Student: What is the starting design, and how does it sit on its target?

The target is an archaeal nascent polypeptide-associated complex protein: MFPGLGGMNPAQMKGMMKQLGIKSDELDAQKVTIELSNGKTIIFNNPQVTVVEMKNAKSYTISGEAIESEGHEGVSAEDIELVKAQTECSDEDARAALEESNGDIAEAIASLKKEE

The binder is a 93-residue minibinder: SDEAKELLIAIAEFALMMIGSITEMIEESKGQDEEERKQQFEILKIADKIVRDAYYALESQDGDLSPEEAKVYQRKLIRILNILVSIFRKLNQ

Folding the sequences together gives this model.
């Protein structure tokens, strides 16, 4: 459906953007994965992905339902040992604190020290 | 440069035109969920303010834009345009 008389349709929009040096496109993505720095993962299955680009700028918009994972796989044996070294706690306590802190070692250590 | 500033002003004017067109499309739509319509109007209101602020800042600025200033406006406007394109395409499905 076009906006009112003399309005813009999709072909006119794309043509006008091209005249301004701006490209737009849609990507038929099967999957988009965002790996967060805290070890968690966000997954979009079959999202709508829109790309807009000009000379020195590019933007992606991802729209769709996201699936979030917990950070359990981000808790490594090395992280557990580091927390234990700073707090003298058990493996189980270090793991729980790291899970509650989403893998943030400093926060996990701080929380364990406060409970002492 | 004058050319970079004039281009950014033209892009801002185009974005305002898109906002107007999308607003009219939403107002004429009868099949949309009320919550989605409300969310889209809020997004358009925010986009309109951002683009108008950029437009007036560009028009009122003395002299040429530095490359760094131009990049700031480019990123801002391209992000807004991408949001507008996404809404526009959804309304035309």
């Amino acid at each position: 459906m076009f906006p009112g008389l003399g309005g813009m349709n999709p072909a006119q929009m794309k043509g006008m953007m091209k005249q301004l040096g701006i490209k737009s496109d849609e990507l038929d993505a099967q999957k988009v994965t965002i790996e967060l720095s805290n070890g968690k993962t966000i997954i979009f299955n079959n999202p709508q992905v829109t790309v807009v680009e000009m000379k020195n700028a590019k933007s992606y918009t991802i729209s769709g339902e996201a699936i979030e994972s917990e950070g359990h796989e981000g808790v490594s044996a090395e992280d557990i040992e580091l927390v234990k070294a700073q707090t003298e706690c058990s493996d189980e306590d270090a793991r729980a604190a790291l899970e509650e802190s989403n893998g943030d070692i400093a926060e996990a250590i701080a929380s364990l020290k406060k409970e002492e | 440069s004058d050319e970079a500033k004039e281009l950014l002003i033209a892009i801002a004017e185009f974005a305002l035109m898109m906002i107007g067109s999308i607003t009219e499309m939403i107002e004429e739509s009868k099949g949309q969920d009320e919550e989605e319509r409300k969310q889209q109007f809020e997004i358009l209101k925010i986009a309109d303010k951002i683009v108008r602020d950029a437009y007036y800042a560009l028009e009122s600025q003395d002299g040429d834009l530095s490359p760094e200033e131009a990049k700031v406006y480019q990123r801002k406007l391209i992000r807004i345009l991408n949001i507008l394109v996404s809404i526009f395409r959804k309304l035309n499905q």

Tutor: It presents its first and third helices. From helix 1, L7, I11, F14, M17 and M18 meet a methionine-rich hydrophobic patch that includes the target's M8, M13, M16, M17 and L20. From helix 3, Q74, I78, N82 and V85 lie along the target's strands and nearby loop, while F88 and N92 reach its P10. All structures and binding effects here come from computation, not measurement.

Student: The first trial is Q74A. What does it do?

Tutor: Predicted binding stays about the same. Q74 rests against the target's M54, whereas alanine only grazes M54 and A57. Elsewhere, the binder's E24 gains a hydrogen bond to the target's G6 backbone, and I78 reaches the target's K58. With no net benefit, the starting design remains the baseline.

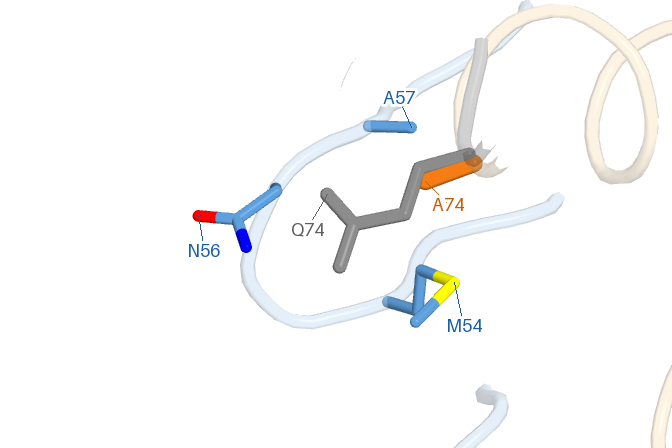
Q74A near the target's M54, N56 and A57, with the old side chain gray, the new one orange and target residues blue. Here and below, any dashes link polar atoms that lie close in one sampled model; the discussion ignores those that don't recur across predictions.

Student: What about G20A, in helix 1?

Tutor: No change is predicted. Alanine generally suits a helix better than glycine, but neither makes steady contact with the target here. The baseline keeps glycine.

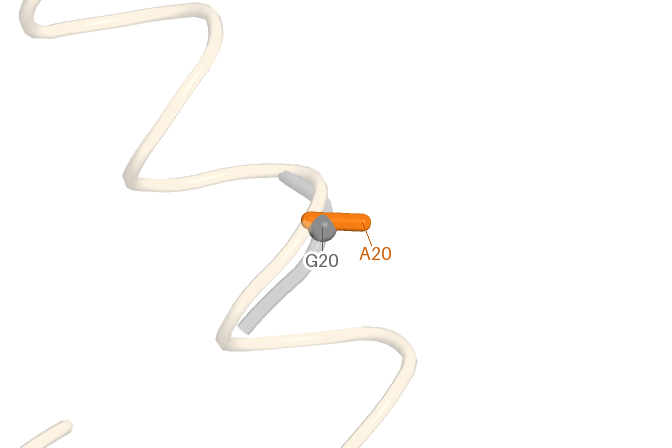
G20A, with no target residue close enough to draw.

Student: And D48F, in helix 2?

Tutor: The prediction holds level, so the edit is dropped. Trading a charge for an aromatic ring is chemically drastic, but neither residue engages the target. A new contact between the binder's R89 and the target's D25 brings no evident benefit.

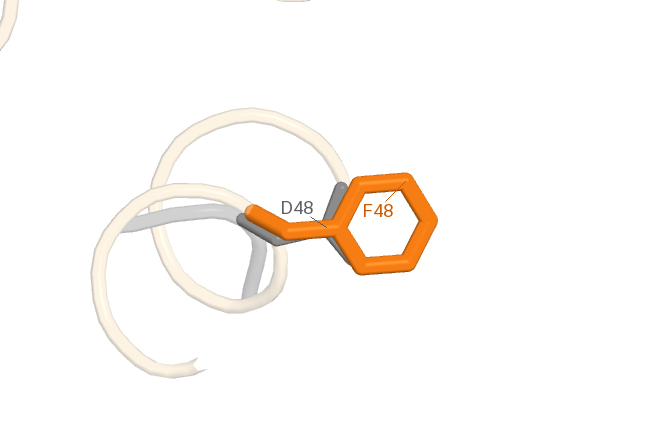
D48F, with no target residue within drawing range.

Student: What happens with F88L, in helix 3?

Tutor: That gives a predicted gain. Phenylalanine spreads across the target's M8, N9, P10 and M13, while leucine touches only M13. Meanwhile the binder's F14 picks up the target's M13, L16 reaches its F2 and S21 its G6, although I78 loses its I22. The smaller side chain may let the target's N-terminal region settle against helix 1. F88L joins the baseline.

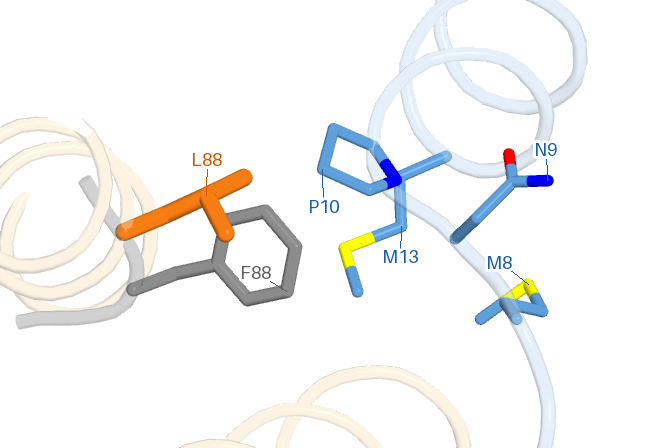
F88L beside the target's M8, N9, P10 and M13.

Student: How does Q74A fare on this baseline?

Tutor: Again it makes no predicted difference. Glutamine's contact with the target's M54 gives way to a faint brush with M54 and A57. Seeing this on both backgrounds suggests that the contact contributes little. Q74 stays.

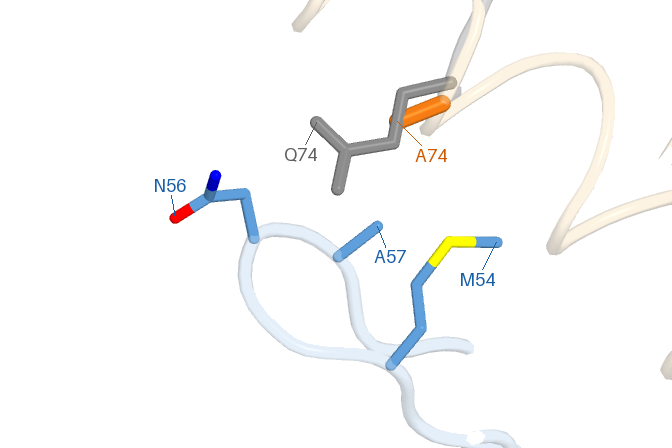
Q74A on the F88L background, near the target's M54, N56 and A57.

Student: What about K90L, further along helix 3?

Tutor: The predicted result is a tie. In the baseline, K90 hydrogen-bonds to the target's S63, and leucine makes no lasting contact. An exposed hydrogen bond competes with water, which may be why this one is dispensable. Lysine is retained.

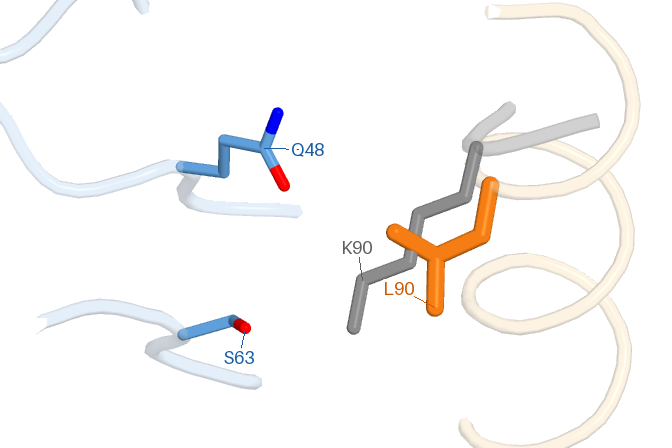
K90L with the target's Q48 and S63.

Student: And I78Y, in the same helix?

Tutor: It brings a large predicted loss and is discarded. Isoleucine lies against the target's V52, E53, M54, A57 and S59. Tyrosine keeps only M54 and A57, adding a hydrogen bond to the M54 backbone. N82 gains contact with the target's T61, but I11, S21 and Q74 lose the target's L20, G6 and M54, respectively. The ring is probably too bulky, disturbing the fit of both helices.

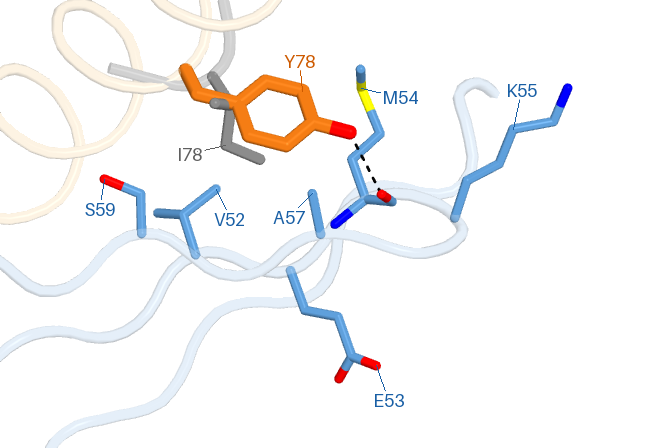
I78Y among the target's V52, E53, M54, K55, A57 and S59.

Student: What does E24N do, in helix 1?

Tutor: It leaves predicted binding much as it is. Glutamate touches the target's G6 and hydrogen-bonds to its G7 backbone, while the shorter, neutral asparagine hardly reaches either. Glycine-rich loops tend to be flexible, so that bond may be worth little. E24 stays.

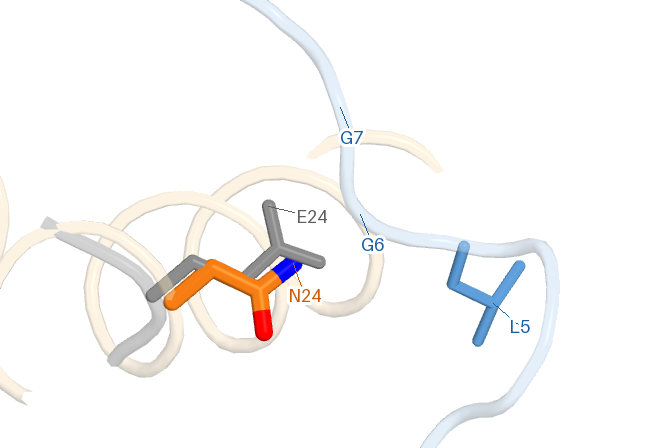
E24N beside the target's L5, G6 and G7.

Student: How about R89Q, in helix 3?

Tutor: Neither a gain nor a loss is predicted. The baseline's arginine forms a salt bridge with the target's E26. Glutamine still touches E26 and hydrogen-bonds to the target's T50 instead. Either the new bond compensates or the salt bridge matters little. The baseline is unchanged.

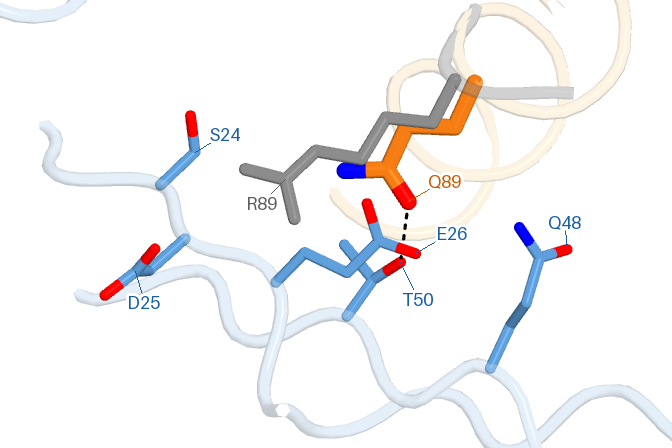
R89Q near the target's S24, D25, E26, Q48 and T50.

Student: What about E24D, which keeps the charge?

Tutor: This is neutral in the prediction and is not kept. Aspartate loses the contact with the target's G6 and the bond to G7, and the binder's S21 also lets go of G6. Together with asparagine, this suggests that position 24 need not hold the loop.

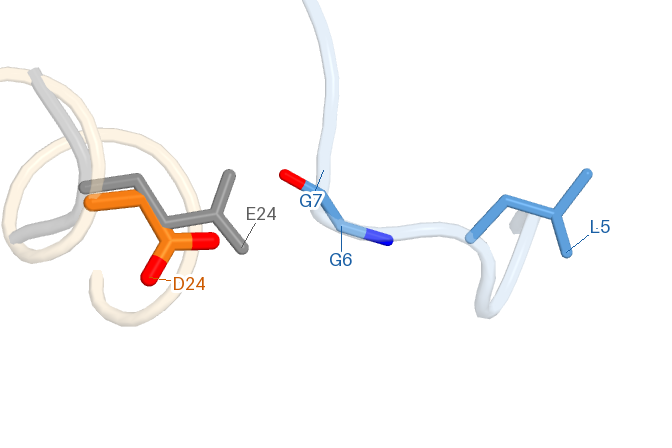
E24D beside the target's L5, G6 and G7.

Student: And E13Q, also in helix 1?

Tutor: Predicted binding hardly moves. Neither side chain has a steady partner on the target, so removing the charge apparently alters nothing important at the interface. E13 remains.

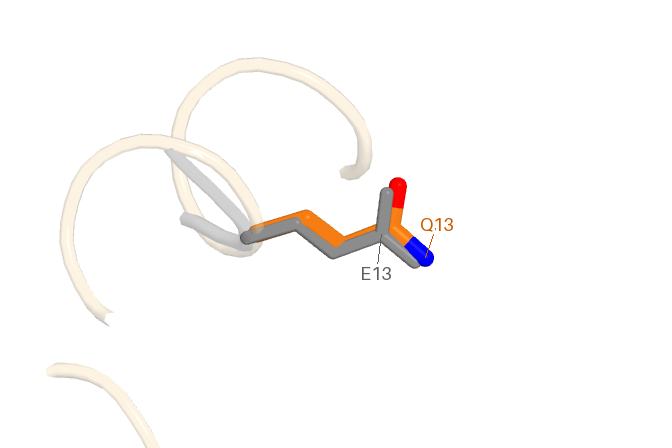
E13Q, with no target residue near enough to show.

Student: What comes of R89K?

Tutor: It draws level with the baseline in the prediction. Lysine keeps the positive charge but loses the salt bridge, only skimming the target's D25, E26, Q48 and T50. The binder's N82 adds a hydrogen bond to T50. As with glutamine, the salt bridge seems optional. Arginine stays.

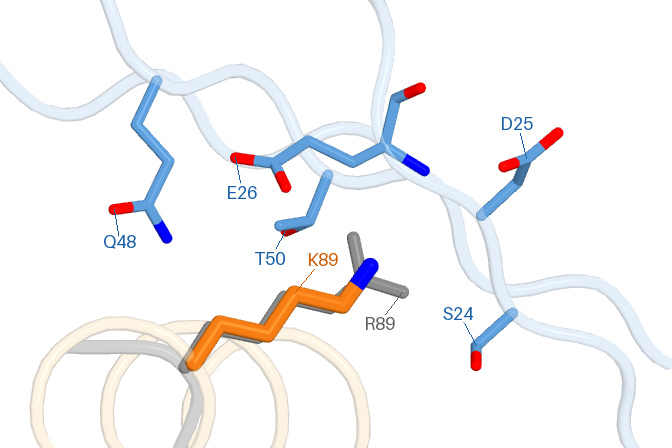
R89K near the target's S24, D25, E26, Q48 and T50.

Student: How does F14Y do, in helix 1?

Tutor: The outcome is a predicted loss. Both rings nestle among the target's M8, M13, M16, M17 and L20, and tyrosine adds a hydrogen bond to the M13 backbone. Elsewhere, the binder's L16 loses the target's F2. Burying a hydroxyl in such a greasy pocket probably costs more than the bond repays. F14 is kept.

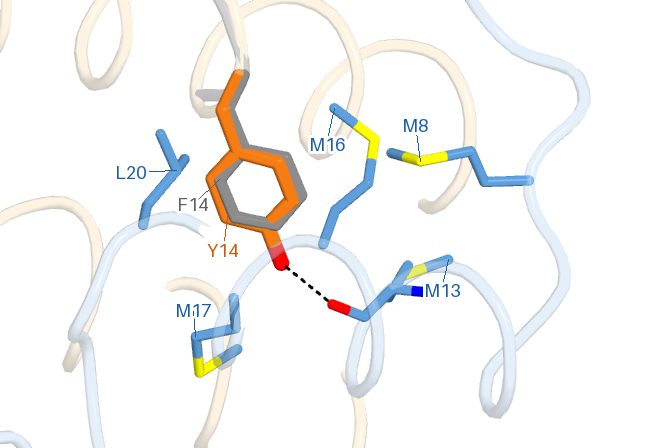
F14Y among the target's M8, M13, M16, M17 and L20.

Student: What about N82E, in helix 3?

Tutor: A large loss is predicted, so the edit is dropped. Asparagine lies against the target's V52 and S59, hydrogen-bonding to the backbones of T50 and S59 and to the S59 and T61 side chains. Glutamate touches T50 and T61 but bonds only to T61, through its backbone and side chain. It is longer, charged and normally unable to donate a hydrogen bond, so it probably fits this close approach to the strands poorly.

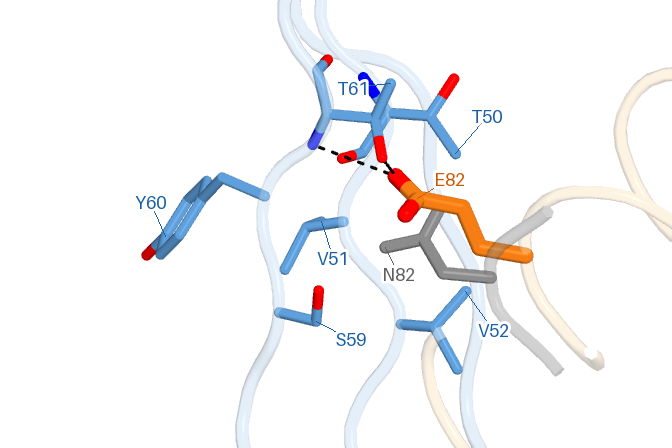
N82E facing the target's T50, V52, S59 and T61.

Student: And A10V, in helix 1?

Tutor: No appreciable change is predicted. Valine, like alanine, only brushes the target's L20. The binder's I22 gains contact with the target's M13, while I11 loses the target's M54. The extra bulk seems to find nothing useful to fill, and A10 stays.

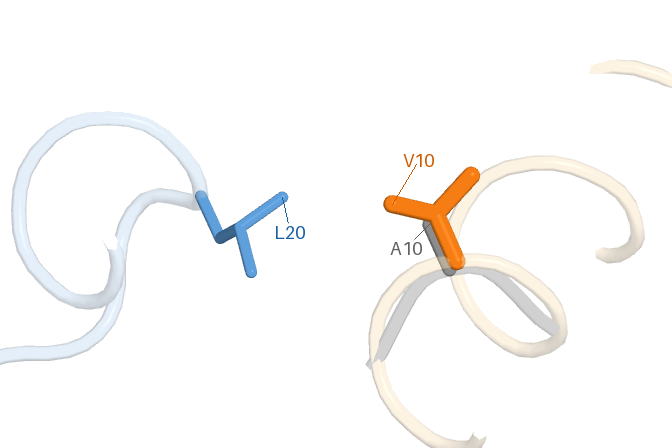
A10V near the target's L20.

Student: What does N82S do?

Tutor: It yields a predicted gain and enters the baseline. Serine still touches the target's V52 and S59. It gives up the bonds to the T50 backbone and S59 side chain, but bonds to the S59 backbone and to T61, now with backbone atoms involved on both sides. The binder's I83 backbone also bonds to T61, and S86 bonds to the target's Q48. A short, neutral side chain plausibly lets the helix approach the strands more closely, which also fits the glutamate result.

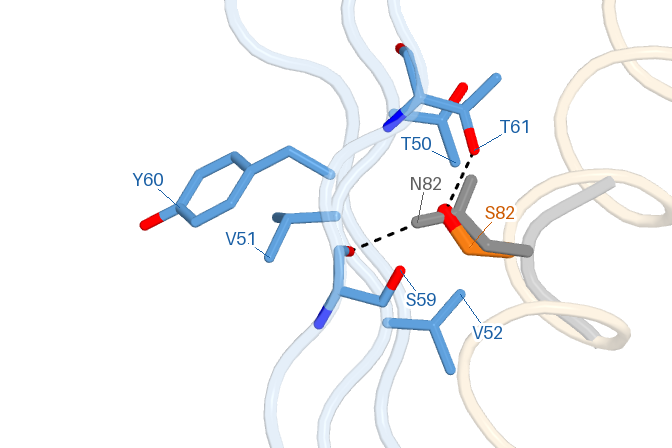
N82S facing the target's T50, V52, S59 and T61.

Student: How about I78A?

Tutor: The prediction shows a gain, and the edit is kept. Isoleucine here touches the target's V52, E53, M54, A57, K58 and S59, while alanine meets only M54 and A57. The binder's L81 now reaches V52, and S82 bonds to the S59 side chain in place of the S59 and T61 backbones. The binder's R52 loses the target's F2. Given tyrosine's result, less bulk at 78 probably lets helix 3 seat better.

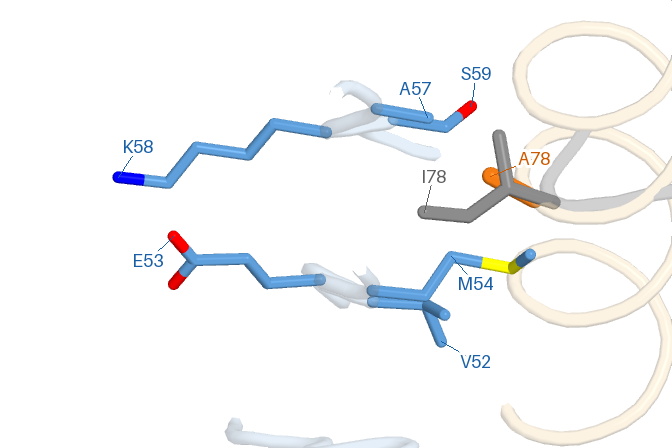
I78A among the target's V52, E53, M54, A57, K58 and S59.

Student: Which design is best overall?

Tutor: The one combining F88L, N82S and I78A, with a large predicted gain over the start and a confidently modelled interface.

Its sequence is: SDEAKELLIAIAEFALMMIGSITEMIEESKGQDEEERKQQFEILKIADKIVRDAYYALESQDGDLSPEEAKVYQRKLARILSILVSILRKLNQ

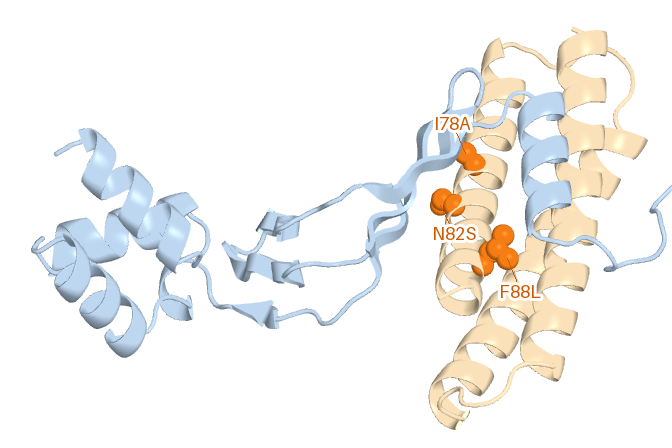
The final complex, with the target pale blue, the binder pale orange and side chains that differ from the start as orange spheres.

Student: So what does this target want from a binder?

Tutor: The predictions favor a hydrophobic face for its methionine-rich patch, with phenylalanine rather than tyrosine at binder position 14 and the smaller leucine at 88. I11, M18, L81 and V85 also make nonpolar contacts, though no trial tests them.

Against the target's strands and adjoining loop, they favor small side chains: alanine at 78, and serine at 82 to hydrogen-bond with the target's S59 and T61, supported by the binder's I83 and S86. The contacts from binder positions 24, 74, 89 and 90 appear individually dispensable.

The predictions argue against a bulky ring at 78, a long, charged side chain at 82 and a buried hydroxyl at 14. Here, room for the helices to settle seems to matter more than how much any one side chain touches.